# A minibinder against a bacterial GYD domain protein

The target is a bacterial GYD domain-containing protein, or possibly one domain of it. Its binding site is mostly helical, with charged side chains lying beside a nonpolar patch. The binder is a helical miniprotein of 92 residues.

Target sequence: MASYIVLVNFTDQGIRTVNESPKRYEAFKTLAERLEVQVKSVYWTVGKYDIVTTLEGSDEAVTAALLKLGTLGNVRTQTLRAFSQDEFARILKKVP

Starting binder: GLRRMVRELASMPIEELGDAVEEVLRRVERAMRNEDDLEELLDVAESAYQHAAMLLDDEEILRRLRRLYERIKAELERRIRRERRRGGGRHR

Predicted structure:
């Protein structure tokens, strides 16, 4: 189970119908559940990004969910593979 | 009800999903003719559209759902305008 932080911006299409954004998220959560991807958090944000969400799942399942999301043309995403404090501590033990 | 039917789309096998969305379409259209809660119907139609867009690759169903949403929205707007003309003095 891998953790991801997904940074989201609306496209021009997405912002013109921004009123639909909450239900787009609900539908994405449904897709994610079918793919065994857990949506851990979501926030609509002010600043450089428009939505920030955290996901847990296999790299293939998360990728599939994000690819499907992208095909709808409402958002563009940047994805960060993320590690908890404990995970990062274990990674440090492997540093020569 | 209608909200439950939309929530059930989430767990439904893909091969059944198209028929389920068709049933949602029929039921919303019927409820609209009966002048049921248009705000609830608008919410249901939007949710059905977003789920169909995310889960199906069926442009025709999506067009029908979008049209239904717009029809409900227009009818809700017409109802608000009628209420303003008739009942301007009844609000407290």
């Amino acid at each position: 189970m891998a953790s991801y932080i997904v940074l989201v911006n609306f496209t021009d299409q997405g912002i013109r119908t921004v009123n639909e954004s909450p239900k787009r998220y609900e539908a994405f959560k449904t897709l994610a559940e079918r793919l065994e991807v857990q949506v851990k958090s979501v926030y609509w944000t002010v600043g450089k990004y428009d939505i920030v969400t955290t996901l847990e799942g296999s790299d293939e399942a998360v990728t599939a969910a994000l690819l499907k999301l992208g095909t709808l043309g409402n958002v563009r995403t940047q994805t960060l593979r993320a590690f908890s404090q404990d995970e990062f501590a274990r990674i440090l033990k492997k540093v020569p | 009800g209608l909200r439950r039917m939309v929530r059930e789309l989430a767990s439904m096998p893909i091969e059944e999903l198209g028929d389920a969305v068709e049933e949602v379409l029929r039921r919303v259209e019927r409820a609209m003719r009966n002048e049921d809660d248009l705000e609830e119907l608008l919410d249901v139609a939007e949710s059905a559209y977003q789920h169909a867009a995310m889960l199906l690759d069926d442009e025709e169903i999506l067009r029908r759902l979008r049209r239904l949403y717009e029809r409900i929205k227009a009818e809700l707007e017409r109802r608000i305008r009628r209420e303003r003309r008739r009942g301007g003095g009844r609000h407290r």

Helix 3 of the binder runs along the target from E20, K23 and R24 to the patch formed by A27, F28, L31 and L72. The end of the binder's helix 1 meets target R34, and its helix 4 reaches target E20.

All structures and binding outcomes here come from computation, not from measurement. Each design makes one change to the running best, initially the starting binder, and is compared with it.

## Q50→G

Q50→G, in helix 3, is predicted to bind worse. The glutamine hydrogen-bonds to target E20 and lies against K23 and R24, whereas glycine only grazes A27. The lost side chain probably explains the decline, and glycine's low helix propensity may add to it.

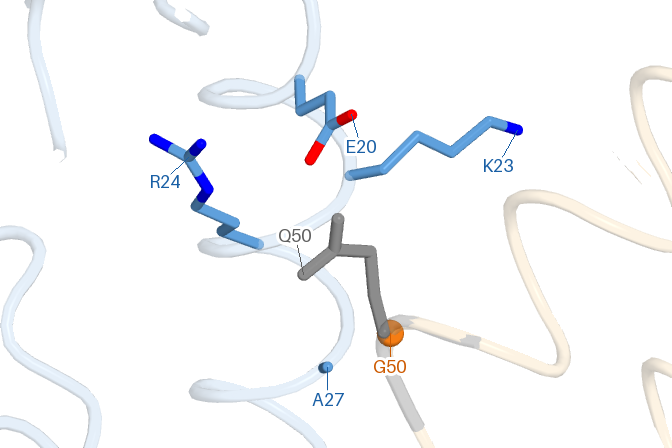
Q50→G near target E20, K23, R24 and A27, with the old side chain gray, the new residue orange and the target blue. In every panel, a dashed line is a polar contact in that particular model; the description keeps to bonds found in a majority of the models.

## L55→I

With L55→I, also in helix 3, the design scores level with the running best and is not kept. Isoleucine retains leucine's contacts with target L31 and R34 and adds T30. Elsewhere, binder K73 gains a salt bridge to target E20, but binder E46 approaches that like charge and some packing is lost. These shifts may cancel.

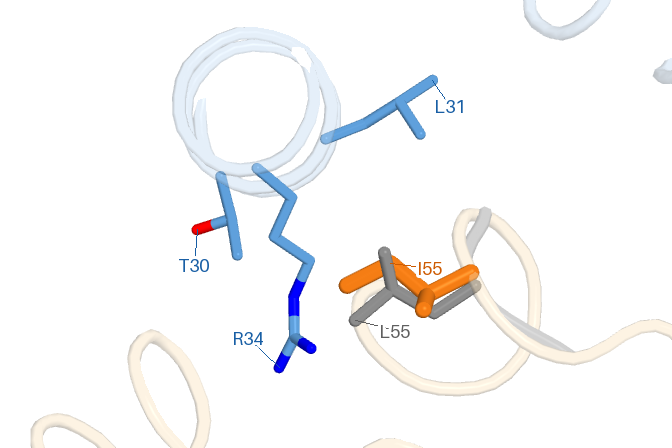
L55→I with target T30, L31 and R34.

## M54→F

M54→F leaves predicted binding essentially unchanged, so methionine stays. This helix 3 residue sits in the target's nonpolar patch, against A27, F28, L31 and L72. The ring keeps those partners and adds R24 and L69, while binder E46 meets target E20. Touching more residues brings no evident advantage.

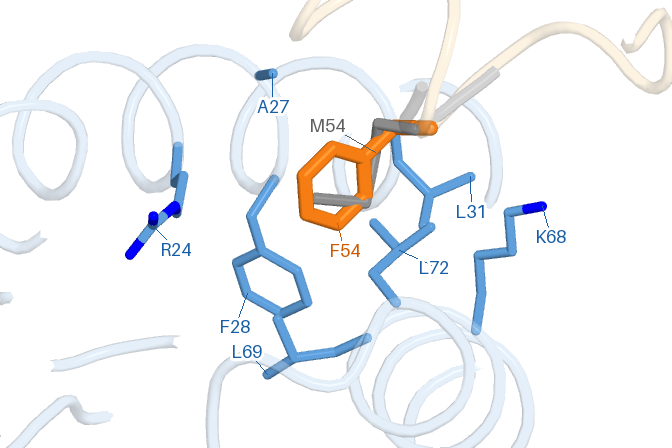
M54→F among target R24, A27, F28, L31, L69 and L72.

## L55→W

L55→W scores far below the running best. Leucine rests against target L31 and R34, but the tryptophan design has no reliable bound arrangement from which to read contacts. A plausible inference is that a space accepting leucine or isoleucine cannot hold the bulky indole.

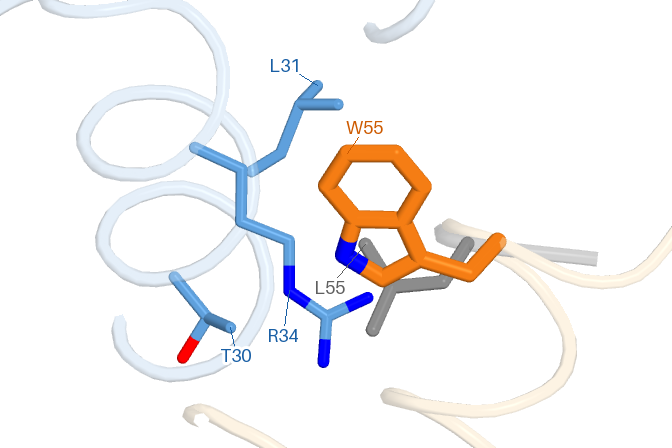
L55→W beside target T30, L31 and R34.

## H51→I

The helix 3 change H51→I makes little difference to the score and is set aside. Histidine lies against target A27 and T30 and hydrogen-bonds to T30, while isoleucine merely brushes A27. Binder S47 gains a hydrogen bond to target K23, which may compensate, or the histidine's contacts may be worth little.

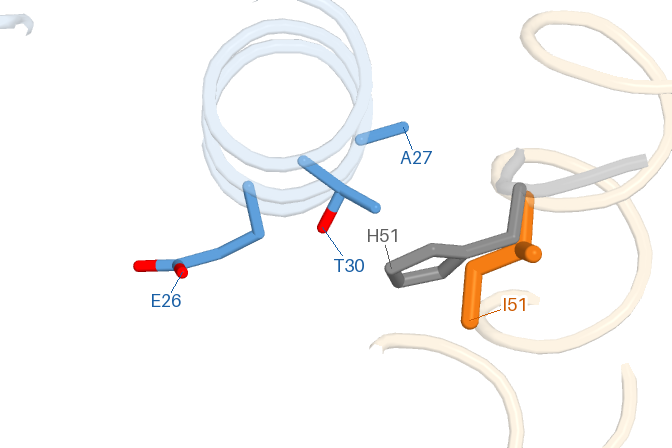
H51→I near target E26, A27 and T30.

## E46→A

E46→A is neutral by the score, and glutamate remains. Both residues touch target K23 from helix 3. Since the glutamate forms no salt bridge with that lysine, its charge apparently contributes little.

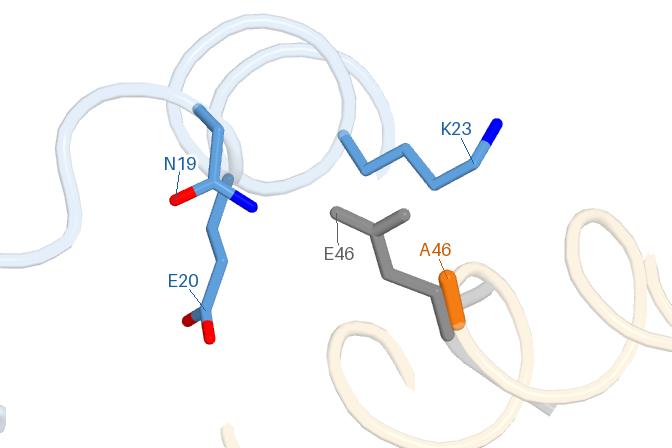
E46→A with target N19, E20 and K23.

## A53→Y

A53→Y is predicted to destabilize the complex. The helix 3 alanine makes only glancing contact with target K68 and L72. Tyrosine presses against L72 and hydrogen-bonds to its backbone, so the contacts alone do not explain the decline. Accommodating the large ring may carry a cost.

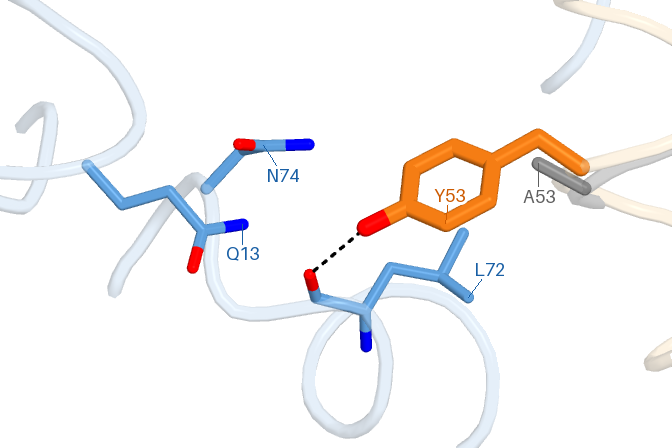
A53→Y near target Q13, L72 and N74.

## S47→E

S47→E is predicted to boost binding and becomes the running best. Like serine, glutamate lies against target K23 from helix 3, and neighboring binder E46 now touches target E20. No new salt bridge appears. The longer side chain may cover the lysine better, or it may simply suit a helix better than serine does.

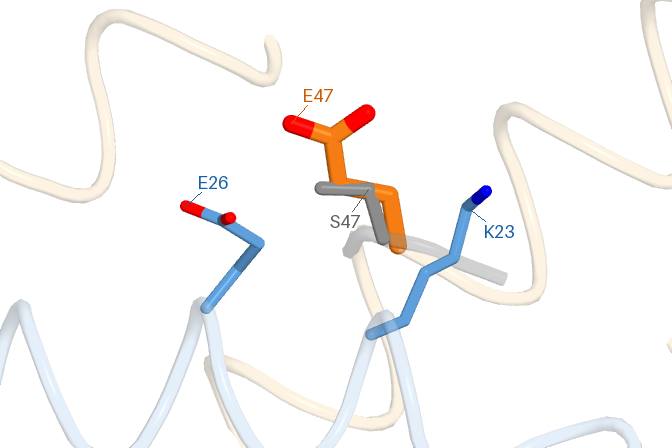
S47→E beside target K23 and E26.

## M54→F with E47 in place

Made on the design carrying E47, M54→F is inferior by the score. Phenylalanine again adds target R24 and L69 to methionine's partners, so its contacts do not reveal why a previously neutral change now costs something. A rigid ring may adapt less readily than methionine to small shifts in the interface.

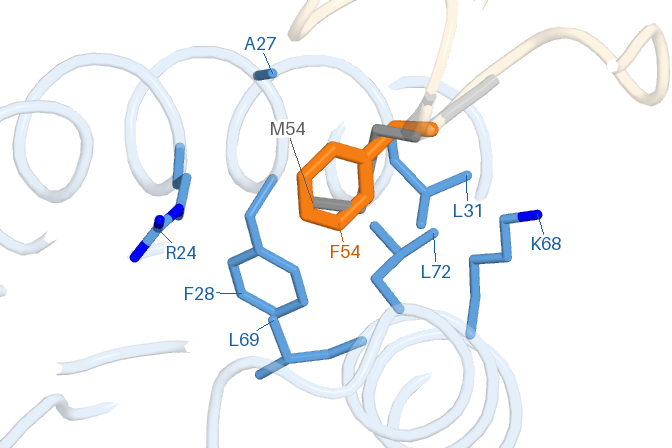
M54→F in the E47 design, among target R24, A27, F28, L31, L69 and L72.

## Q50→N

Q50→N is predicted to bind much worse. Glutamine's contacts with target E20, K23 and R24 give way to a complex too uncertain to interpret. Asparagine keeps the amide but is one methylene shorter, which suggests that reach matters. Like glycine, it also suits helices poorly, though neither point clearly explains so steep a fall.

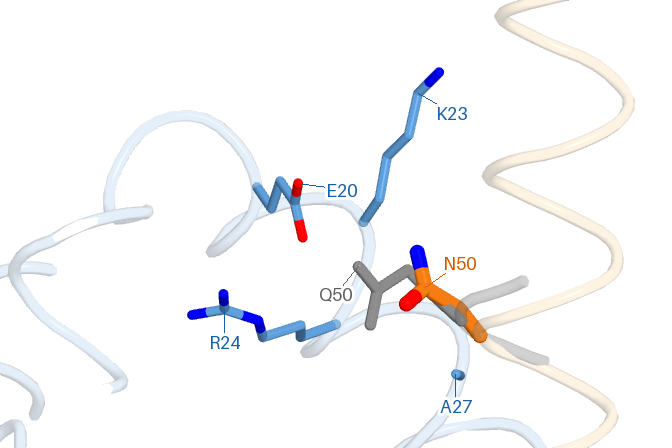
Q50→N with target E20, K23, R24 and A27.

## M54→W

M54→W is predicted to diminish binding sharply, and the design has no dependable placement on the target. Methionine fits among target A27, F28, L31 and L72. With phenylalanine neutral at best, this result suggests that the patch has limited room for rings.

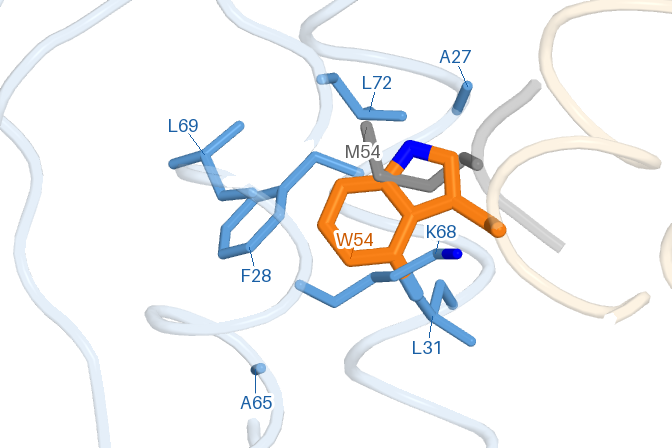
M54→W among target A27, F28, L31, K68, L69 and L72.

## S11→Y

S11→Y scores about even with the running best and is not adopted. At the end of helix 1, serine only skims target R34, and tyrosine does the same. An aromatic ring can stack against arginine, but no such pairing develops here.

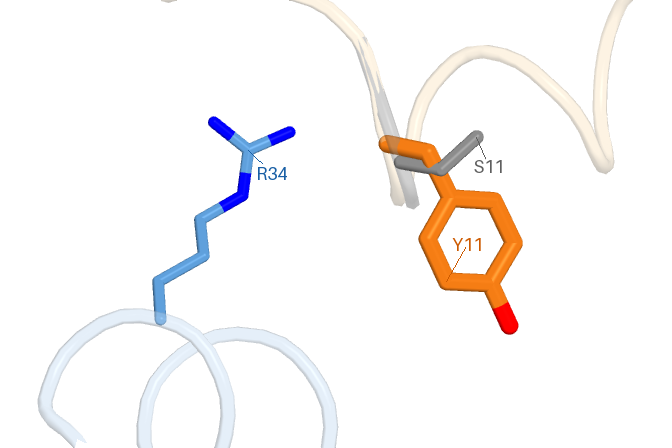
S11→Y near target R34.

## S11→R

Predicted binding holds steady with S11→R, and serine is retained. Arginine also makes only marginal contact with target R34, with no apparent penalty for the like charge. Tolerance of such different side chains suggests that this position faces mostly solvent.

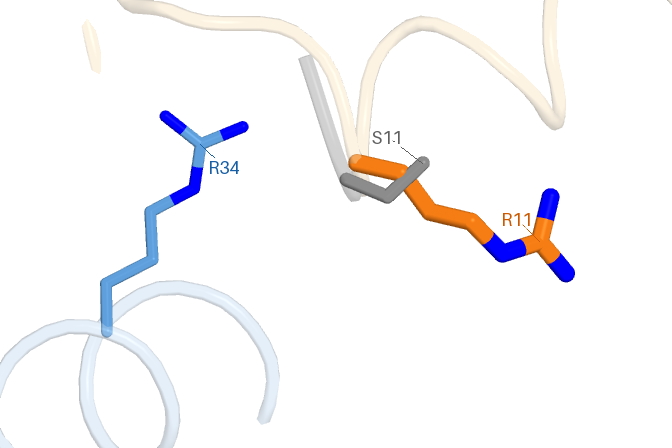
S11→R near target R34.

## R66→N

The design with R66→N scores below the running best. Arginine extends from helix 4 to form a salt bridge with target E20, while the short, neutral asparagine makes no lasting contact with the target. Losing that charge pair is the likely cause.

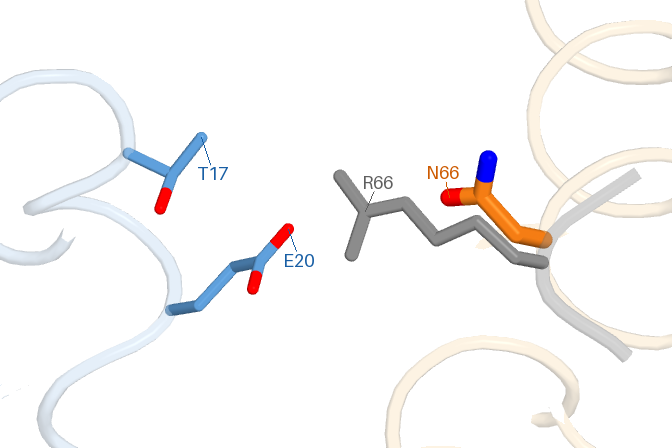
R66→N with target T17 and E20.

## E47→Y

E47→Y is superior by the score and is carried forward as the running best. Tyrosine keeps the contact with target K23, and binder H51 gains one with target E26. Negative charge is evidently unnecessary here. Glutamate and tyrosine may both improve on serine by offering more surface to the lysine's hydrocarbon stem, with the ring offering the most.

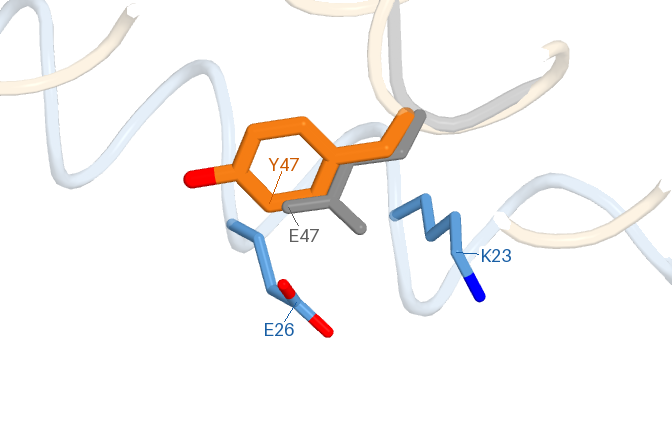
E47→Y beside target K23 and E26.

## L9→N

L9→N, in helix 1, is predicted to bind worse. The leucine's backbone hydrogen bond to target R34 fades to a faint contact. Binder R66 and Y69 also lose their bonds to target E20 and N19, respectively. New contacts, including a salt bridge from binder K73 to target E20, do not make up the difference. Leucine may support the binder's own fold and so position its backbone.

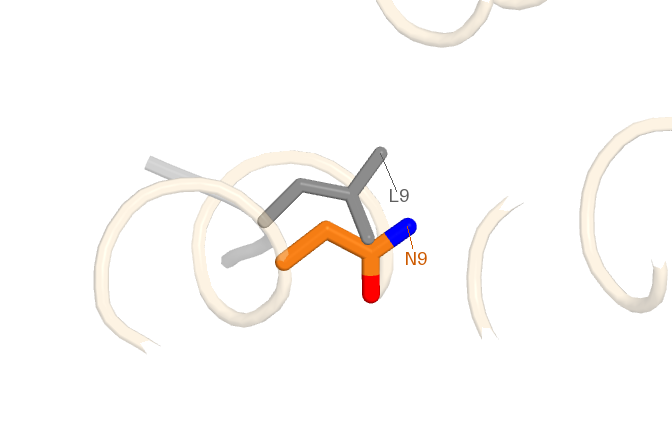
L9→N, with no target residue close enough to be drawn.

## A10→L

A10→L is predicted to diminish binding. This helix 1 position keeps its backbone hydrogen bond to target R34, but neighboring L9 loses its own, and binder Y69 loses its bond to target N19. Although binder M54 gains contact with target L69, the larger side chain seems to shift the binder unfavorably.

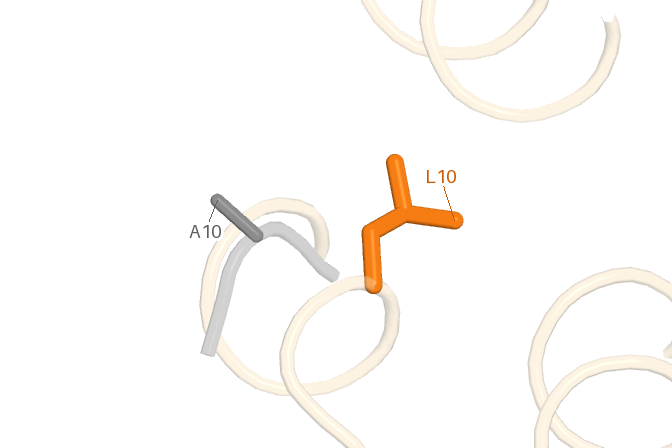
A10→L, with the old binder laid onto the new pose and no target residue near enough to be drawn.

## L55→A

L55→A is inferior to the running best by the score. Leucine now covers target T30, L31 and R34, whereas alanine scarcely reaches R34 and K68. Binder I14 and M54 gain contacts, while binder E46 and Y69 lose some. Alanine probably underfills a space that tryptophan overfills.

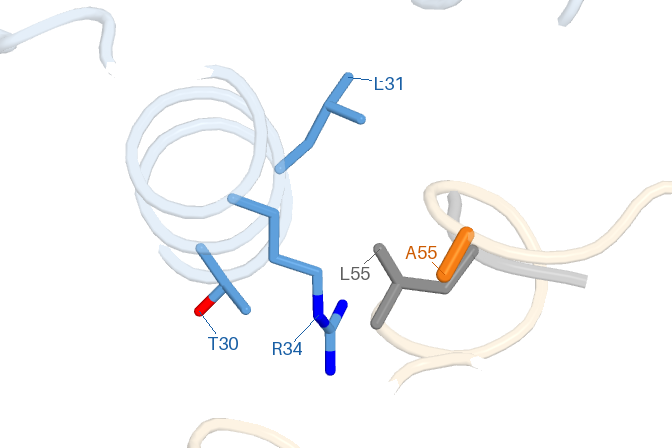
L55→A with target T30, L31 and R34.

## M54→R

M54→R is predicted to destabilize the complex severely, leaving no trustworthy binding mode. Methionine's partners, target A27, F28, L31 and L72, are all nonpolar. Arginine is flexible too, but burying its charge among them, near target R24, would likely be costly.

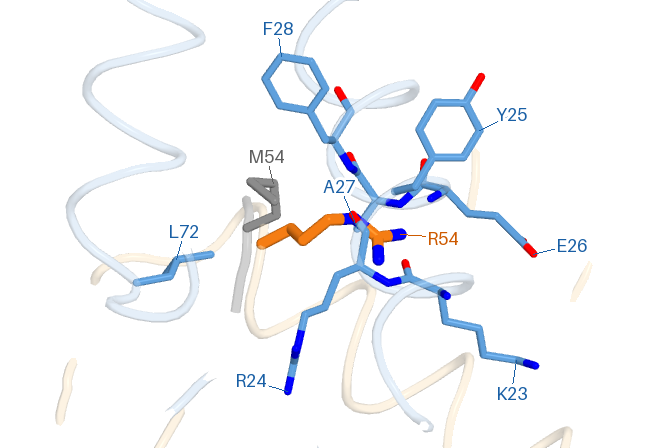
M54→R, with the variant laid onto the earlier design's pose near target K23, R24, A27, F28 and L72.

## The resulting design

The best design overall differs from the start only by S47→Y, reached by way of glutamate. It scores far above the starting binder, and its interface is predicted with confidence.

Final binder: GLRRMVRELASMPIEELGDAVEEVLRRVERAMRNEDDLEELLDVAEYAYQHAAMLLDDEEILRRLRRLYERIKAELERRIRRERRRGGGRHR

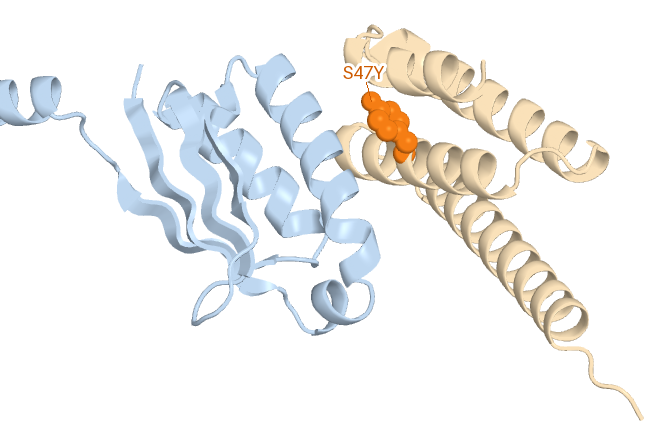
The whole final complex, with the target pale blue, the binder pale orange and the changed side chain as orange spheres.

## What this target wants from a binder

The predictions favor an interface carried by the binder's helix 3. Position 54 does best with flexible, nonpolar methionine against target A27, F28, L31 and L72. Position 55 needs a medium aliphatic side chain, leucine or isoleucine, against target L31 and R34. Position 50 calls for glutamine, which reaches target E20 while lying along K23 and R24. At position 47, a larger side chain beside target K23 is preferred, with tyrosine the best of those tried.

At the edges, the predictions favor binder R66 paired with target E20, and binder L9 and A10 with their backbones bonded to target R34. Binder D43 keeps a salt bridge to target K23, but its value is untested. Positions 11, 46 and 51 tolerate the changes made to them.

The changes to avoid, by these predictions, are tryptophan at binder positions 54 or 55, arginine or phenylalanine at 54, shorter side chains at 50, 55 or 66, asparagine at 9, and bulky replacements for the alanines at 10 and 53. A good fit in size and polarity appears to matter more than the number of target residues touched.